The surface this nanobody covers on methanethiol oxidase from *Caenorhabditis japonica* is made mostly of loops, rich in aromatic side chains, leucines and prolines. Neighbouring strands add a few polar and acidic groups.

Target sequence: MISTEWGSPNHIKEGFNPGHIAEKLYGNSVHIFDWEQKKHLQTIDLPMPQGALPLEVRYLHEPTSENAFVGCAFGSSIFRIHPDPQNPDKQTATLVAEIPSLKVTGWALPEMPALITDILISMDDRFLYVSCWLHGDIRQYDISDPAHPKLHSRVYVGGSV

Starting nanobody: QVQLQESGGGLVQAGGSLRLSCAASGIIFGINVWAWYRQTPGKQRERIAIILPPERAFYVDSVKGRFTISRDDAKNTMYLQMNSLIPEDTAVYYCNLSIYDRGVHRDFWGRGTQVTVSS

In silico complex, binder last:
């Protein structure tokens, strides 16, 4: 199982302290666990700045697939988590999509980042959907080849920008 | 549950300045984005400034260079410094806090504070 370190409060067991988030800088790591053995297997540090604040991790539904995707909120990017070709017992992360900042009509420069929140994979493992909070859209990537996602469409849902 | 309270509105002459504040009560989980909105009678509420943590700010063209949004996460408070005010800035100003936490988006709103700029 892959997990992320976002929102890790150092001194809060029951609540959230925004000041600690501002001081801690955003995490850039994903962690791999064996839940049957309750064992931490690996930490992967994503390259910066694209790896800034990984949030949601999604696995392909195919039982034999060894692919997962992670969306990085502040990095505005998607990484694929897959077996390391050099060390098949280990996982590695490969940058597979970057979402460029955009000029938004009516807003002054600088351009706005996407700010990725949720990601979802279609039940047939063909599409990855990426929510872009500030752009106000959902991007649909064709992931028939998980190593090379291709932007297929965008749907504006409005409200955010 | 988060509650927001604006303060600092009022009447000011054109060319003057005001500083708005918005304080949040309650526990904030997740990624949070603060924004200022404003609304004039008969028009839709418009977002005029956004600030991402820790201090990355964006503005609409009509206020860029005159307004400055800021945040103090230790106090759960957002500010809007409004300079070089013009009569067209007259509106009700609303505080907004948007939170994303583990797949859930939540929006919280203040009750609004009136800003009136006289010529």
């Amino acid at each position: 199982m892959i997990s992320t370190e976002w929102g890790s409060p150092n001194h809060i067991k029951e609540g959230f302290n925004p000041g600690h988030i501002a001081e801690k800088l955003y995490g850039n790591s994903v962690h791999i666990f064996d839940w049957e053995q309750k064992k931490h297997l690996q930490t992967i540090d994503l390259p910066m700045p694209q790896g800034a604040l990984p949030l949601e991790v999604r696995y392909l539904h195919e039982p034999t697939s060894e692919n997962a995707f992670v969306g990085c909120a502040f990095g505005s990017s998607i990484f694929r988590i897959h077996p390391d070709p050099q060390n098949p017992d280990k996982q590695t992360a490969t940058l597979v999509a970057e979402i460029p900042s955009l000029k938004v009509t009516g807003w002054a420069l600088p351009e706005m980042p996407a700010l990725i929140t949720d990601i979802l994979i279609s039940m047939d493992d063909r599409f990855l959907y990426v929510s872009c909070w500030l752009h106000g859209d959902i991007r649909q990537y064709d992931i028939s080849d998980p190593a090379h996602p291709k932007l297929h469409s965008r749907v504006y849902v409005g409200g955010s920008v | 549950q988060v509650q927001l309270q604006e303060s600092g509105g009022g009447l000011v002459q054109a060319g003057g300045s005001l500083r708005l504040s918005c304080a949040a009560s309650g526990i904030i989980f997740g990624i949070n984005v603060w924004a200022w909105y404003r609304q004039t009678p008969g028009k839709q509420r418009e977002r005029i400034a956004i600030i991402l943590p820790p201090e990355r700010a964006f503005y609409v063209d009509s206020v860029k260079g005159r307004f400055t949004i800021s945040r103090d996460d230790a106090k759960n408070t957002m500010y809007l410094q409004m300079n070089s005010l013009i009569p067209e800035d007259t509106a009700v100003y609303y505080c907004n806090l948007s939170i994303y936490d583990r797949g859930v988006h939540r929006d919280f709103w203040g009750r609004g504070t009136q800003v009136t700029v006289s010529s």

Every structure and every effect on binding described here is computed, not measured. Residues are numbered sequentially along each chain, without an antibody numbering scheme. Each mutant is made from the running best, initially the starting nanobody, and compared with it.

## F29R in CDR1

What happens when the binder's Phe29, which rests against target Phe16, becomes arginine? The modelled interface holds about level, and the mutation is not kept. Arg29 finds no lasting partner on the target, which suggests that the original aromatic contact contributes little.

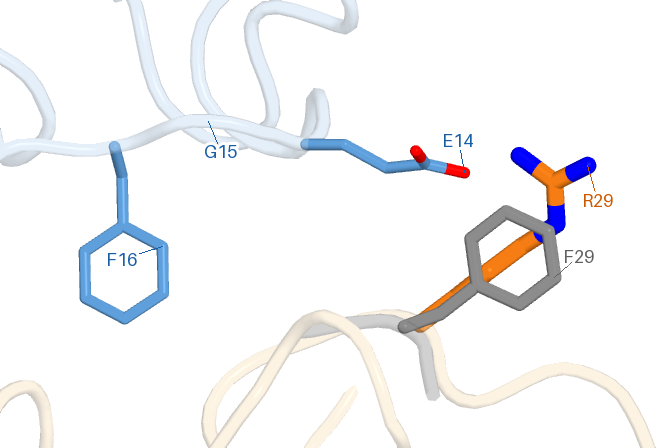
F29R near target Glu14, Gly15 and Phe16, with the old side chain in gray, the new one in orange and target residues in blue. These views use one predicted model apiece and draw its polar contacts as dashes; a bond that most other predictions lack is treated as absent in the text.

## F58W in CDR2

Binder Phe58 sits among target Trp107, Pro110, Met112 and Pro113, so how does a larger ring fare there? The mutant underperforms badly in silico, and Phe58 stays. No reliable bound arrangement emerges, perhaps because this target loop cannot accommodate tryptophan's double ring.

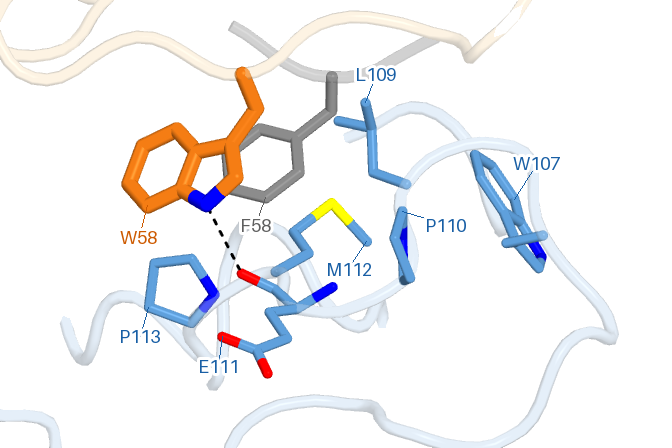
F58W beside target Trp107, Pro110, Met112 and Pro113.

## F29L in CDR1

Does it matter if leucine replaces binder Phe29 opposite target Phe16? The computed result is essentially unchanged, so the starting design remains the running best. Like arginine, leucine makes no persistent target contact. With two such different replacements tolerated, the contact with Phe16 looks dispensable.

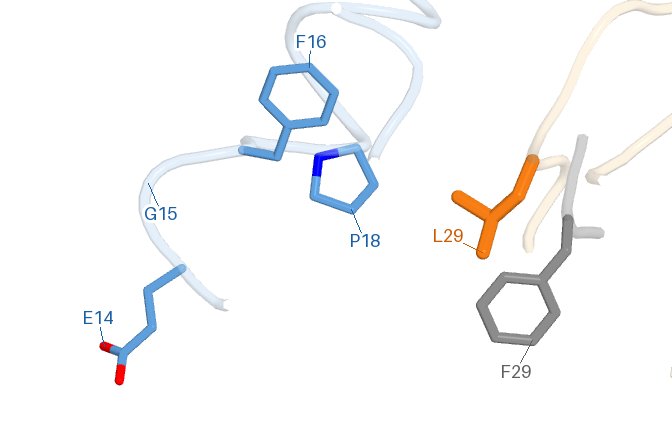
F29L with target Glu14, Gly15, Phe16 and Pro18.

## G103V in CDR3

Binder Gly103 only grazes target Glu56 and Asp118; what does a valine do here? The modelled interface deteriorates sharply, and glycine is retained. The mutant cannot be placed on the target with confidence, leaving no contacts to explain the result. Glycine allows backbone shapes that branched valine resists, so CDR3 may need that freedom, or may simply lack the room.

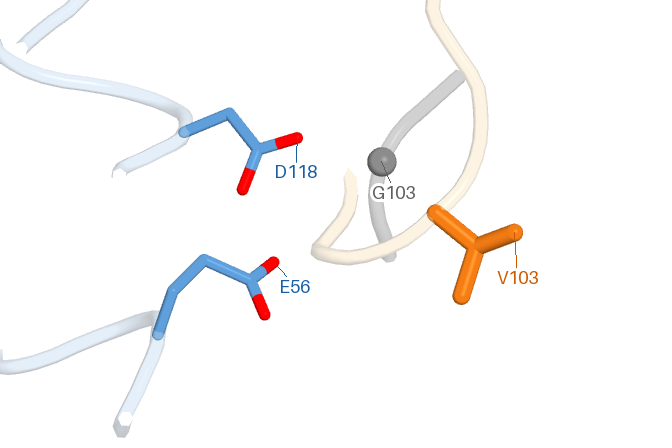
G103V laid onto the earlier design's pose, near target Glu56 and Asp118.

## L52Y in CDR2

How does tyrosine compare with the binder's Leu52, which lies against target Leu134? It underperforms by a wide margin in silico and is dropped. The prediction settles on no convincing complex. One plausible reading is that a long, rigid ring fits poorly where two leucines meet.

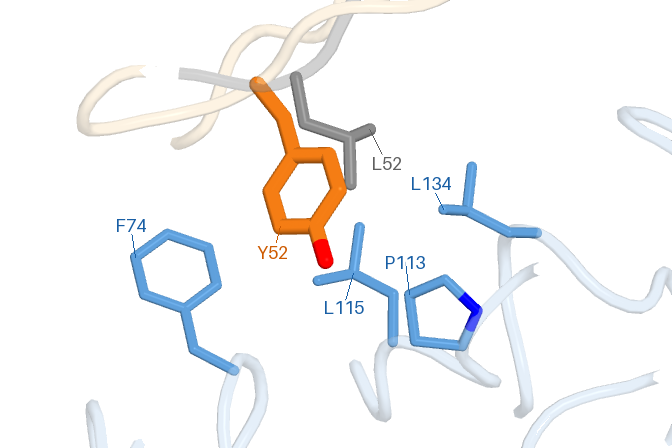
L52Y among target Phe74, Pro113, Leu115 and Leu134.

## P54D in CDR2

Binder Pro54 has no consistent contact with the target, so does changing it to aspartate register? The modelled interface improves, and this mutant becomes the running best. Asp54 now lies against target Phe74, while binder Arg56 loses its packing with target Pro113. No salt bridge appears, so the gain may come from the new contact or from releasing proline's constraint on the backbone.

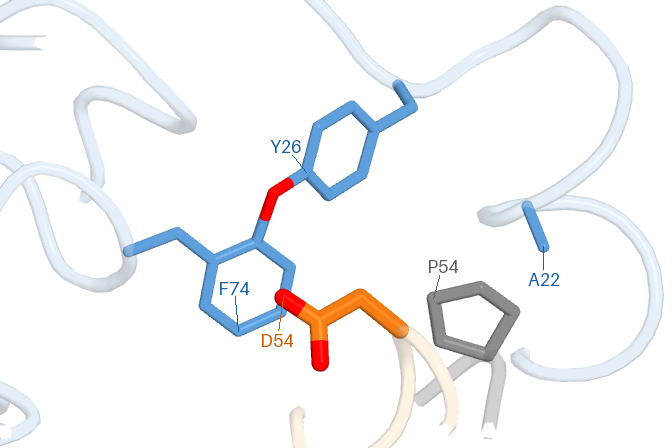
P54D near target Ala22, Tyr26 and Phe74.

## P53L in CDR2

What about turning the neighbouring binder Pro53, which touches target Phe74, into leucine? The mutant performs on a par with the running best in silico, and proline stays. Leu53 meets target Ile21 instead, and binder Ile50 picks up target Leu134. These hydrophobic gains and losses may roughly cancel.

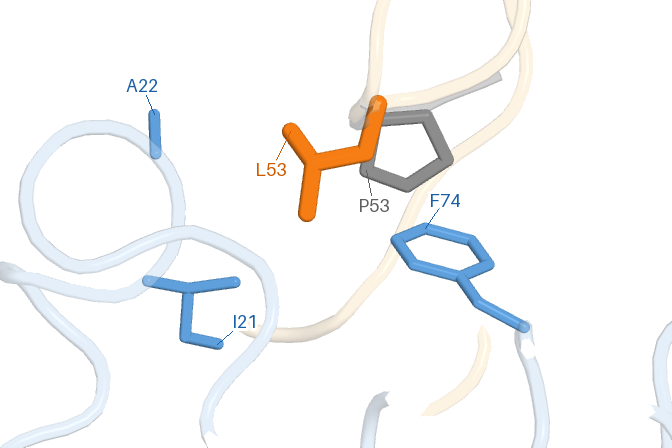
P53L with target Ile21, Ala22 and Phe74.

## F58S in CDR2

What follows if small, polar serine takes the place of binder Phe58 against target Trp107, Pro110, Met112 and Pro113? The modelled interface deteriorates severely, and the mutation is discarded.

Ser58 merely brushes Pro110 and Met112. Binder Asp61 also loses its hydrogen bond to the backbone of target Ala108, and binder Tyr100 its packing with target Asp118. Binder Leu52 gains target Pro113 and Leu115, and binder Arg56 regains Pro113, but these apparently cannot replace the ring. Together with the tryptophan result, this points to a site that is particular about size and shape.

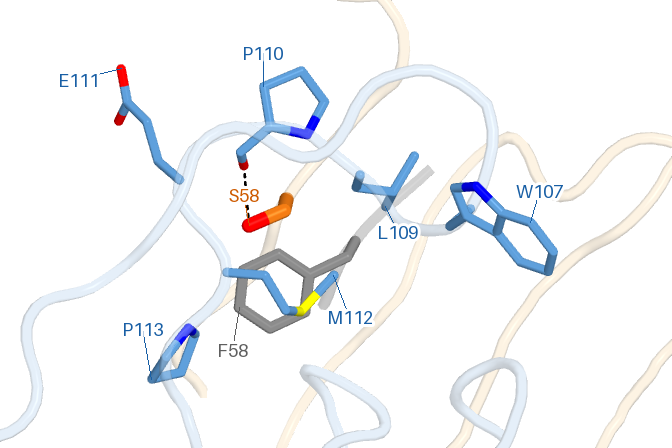
F58S facing target Trp107, Pro110, Met112 and Pro113.

## R56F in CDR2

In the running best, binder Arg56 makes only glancing contact with target Phe74 and Pro113; how does phenylalanine do beside these nonpolar neighbours? It underperforms heavily in silico, so arginine remains. There is no dependable model of the bound mutant, and the sparse original contacts do not explain the loss. Arginine's charge, flexibility or hydrogen bonding may matter.

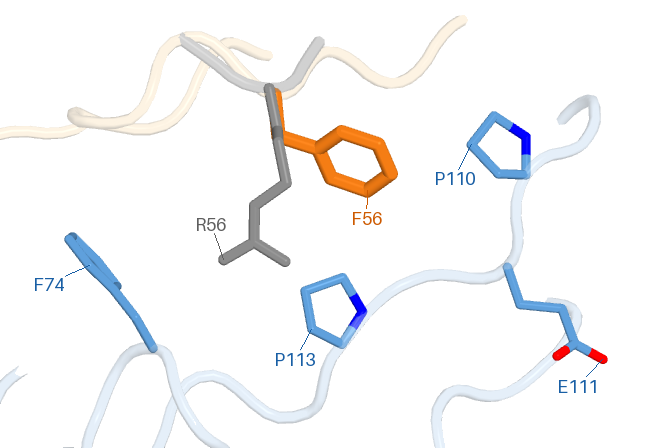
R56F superimposed on the earlier design's pose, near target Phe74, Pro110, Glu111 and Pro113.

## H105Y in CDR3

Binder His105 leans on target Thr117 and Trp133, so what changes with tyrosine? This mutant outperforms the running best in silico, and H105Y is carried forward with P54D.

Tyr105 keeps both contacts and adds a hydrogen bond to Thr117. Elsewhere, binder Val33 reaches target Val161, and binder Arg47 hydrogen-bonds to that residue's backbone. Tyrosine probably suits this mixed patch because it offers both a broad ring for packing and a hydroxyl for a polar partner.

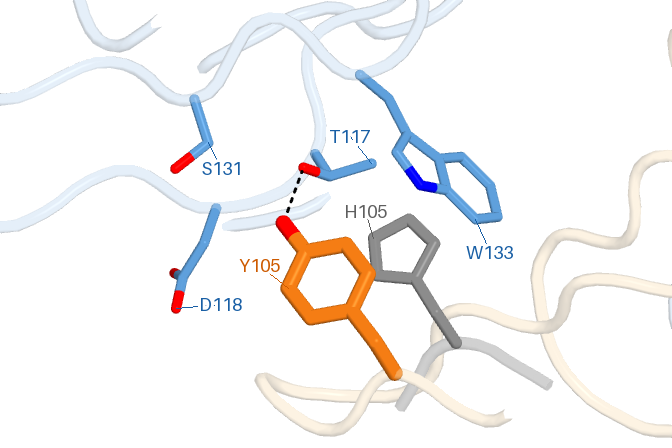
H105Y beside target Thr117, Asp118, Ser131 and Trp133.

## F58N in CDR2

Can asparagine stand in for binder Phe58 against target Trp107, Pro110, Met112 and Pro113? The modelled interface deteriorates greatly, and the running best is unchanged. No trustworthy placement is found for the mutant. With a larger aromatic and two smaller polar residues all faring poorly, the loop seems to favor a nonpolar ring of phenylalanine's size.

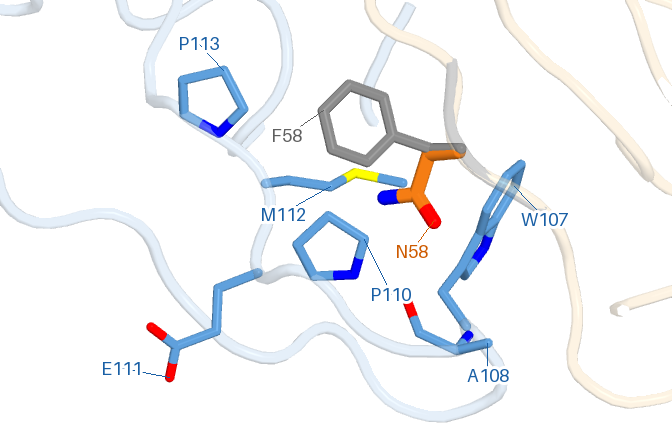
F58N laid onto the earlier design's pose, with target Trp107, Pro110, Met112 and Pro113.

## I31L in CDR1

Binder Ile31 touches target Leu55; does its isomer leucine behave differently? It outperforms isoleucine in silico, and I31L joins the running best. Leu31 settles against target Phe74, Leu115 and Trp133 in place of Leu55, while binder Val33 lets go of target Val161. Size and hydrophobicity hardly change, so shape is the likely cause: branching one carbon farther from the backbone may help the side chain reach this cluster.

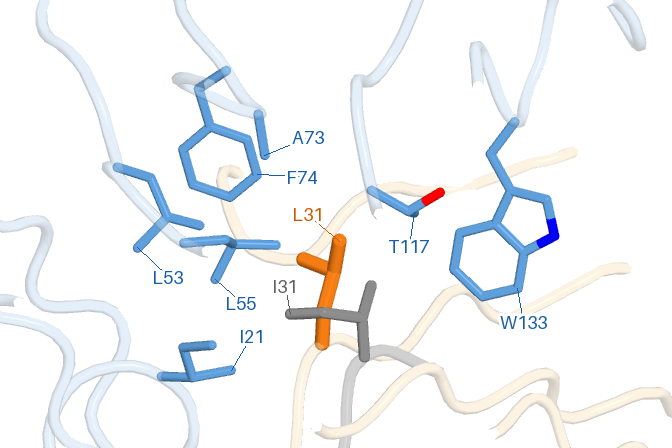
I31L among target Leu53, Leu55, Phe74 and Trp133.

## L52F in CDR2

What if binder Leu52, still against target Leu134, becomes phenylalanine, a ring without tyrosine's hydroxyl? The result is a large deterioration of the modelled interface, and leucine is kept.

Phe52 touches target Pro113 and Leu115 as well as Leu134, and binder Val33 recovers target Val161, but binder Leu31 loses Leu115. The ring may crowd a region that Leu31 also uses. Tyrosine fared badly before Leu31 was present, however, so aromatic bulk is the likelier common problem. Extra contacts need not mean a better fit.

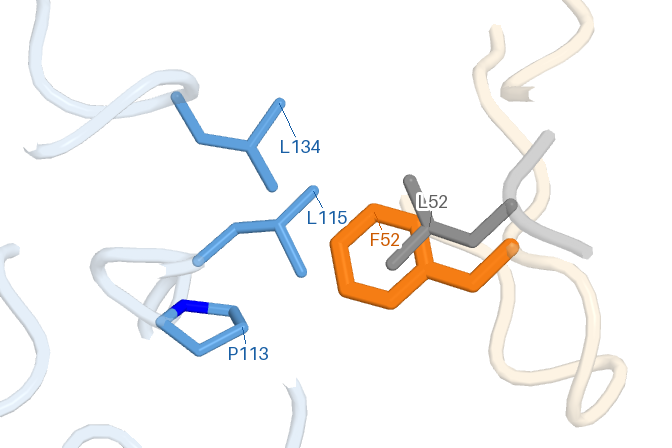
L52F with target Pro113, Leu115 and Leu134.

## S98A in CDR3

Binder Ser98 sits against target Trp133, so what is the effect of trimming it to alanine? The modelled interface is about as good as before, and the mutation is not adopted. Ala98 maintains the contact, suggesting that the hydroxyl adds little and either small side chain will serve.

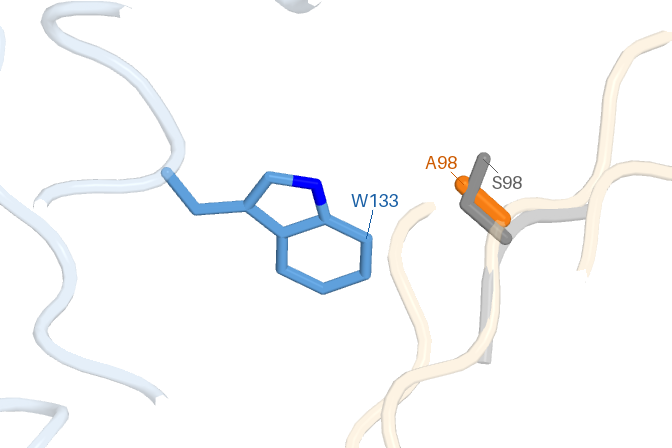
S98A next to target Trp133.

## Y105L in CDR3

Binder Tyr105 contacts target Trp133 and Thr117 and hydrogen-bonds to the latter; how does leucine compare? The mutant underperforms in silico, so tyrosine stays. Leu105 still reaches Trp133 but loses both the packing and the hydrogen bond with Thr117. As with histidine, the comparison suggests that tyrosine's advantage lies in engaging the threonine more fully.

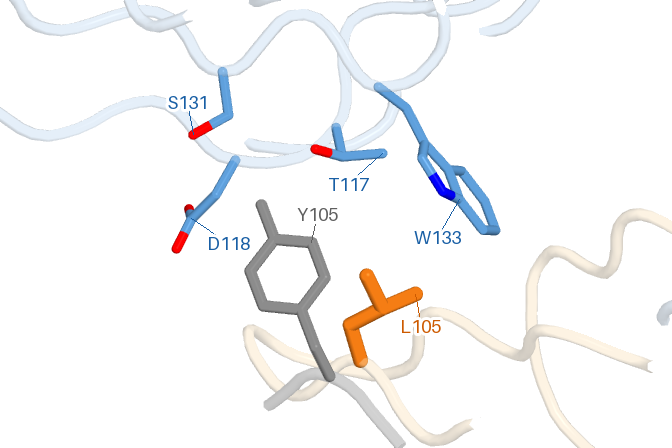
Y105L near target Thr117, Asp118, Ser131 and Trp133.

## What the target wants from a binder

The best design overall is I31L/P54D/H105Y, which far outperforms the starting nanobody in silico and has a confidently predicted interface.

Final nanobody: QVQLQESGGGLVQAGGSLRLSCAASGIIFGLNVWAWYRQTPGKQRERIAIILPDERAFYVDSVKGRFTISRDDAKNTMYLQMNSLIPEDTAVYYCNLSIYDRGVYRDFWGRGTQVTVSS

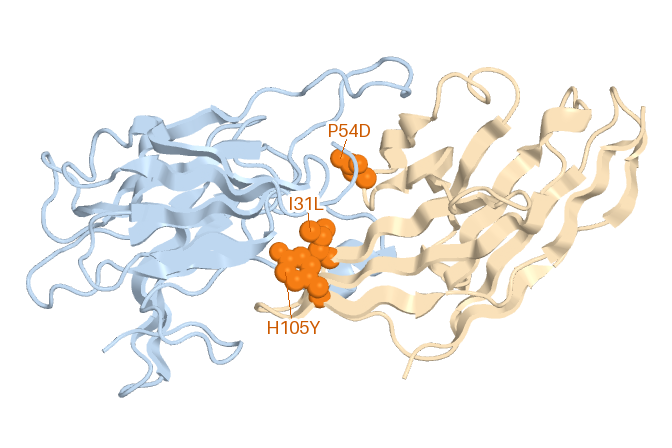
The whole final complex, with the target in pale blue, the binder in pale orange and the side chains changed by I31L/P54D/H105Y as orange spheres.

Along the target loop from Gly106 to Pro113, the predictions favor phenylalanine at binder position 58. Around it, binder Arg47, Ile50 and Val60 contact target Trp107, while binder Tyr59, Asp61 and Lys64 hydrogen-bond to the loop's backbone, though none of these neighbours was varied.

On the hydrophobic patch formed by target Phe74, Leu115, Trp133 and Leu134, they favor leucine at binder positions 31 and 52. Nearby, aspartate is preferred to proline at binder position 54, where it ends up against target Tyr26 and Phe74. Binder Arg56 is worth keeping too, and in the final model it hydrogen-bonds to the backbone of Phe74.

Where target Trp133 meets polar residues, the models favor rings that can also hydrogen-bond. Binder Tyr105 engages target Thr117, and the unvaried binder Tyr100 engages target Glu56 and Asp118.

Binder positions 29, 53 and 98 tolerate the replacements tried, without gain. The predictions argue against aromatics at 52, phenylalanine at 56, larger or small polar residues at 58, valine in place of Gly103, and leucine at 105. Overall, they favor nonpolar side chains of closely matched shape, with hydrogen-bonding partners where the target turns polar.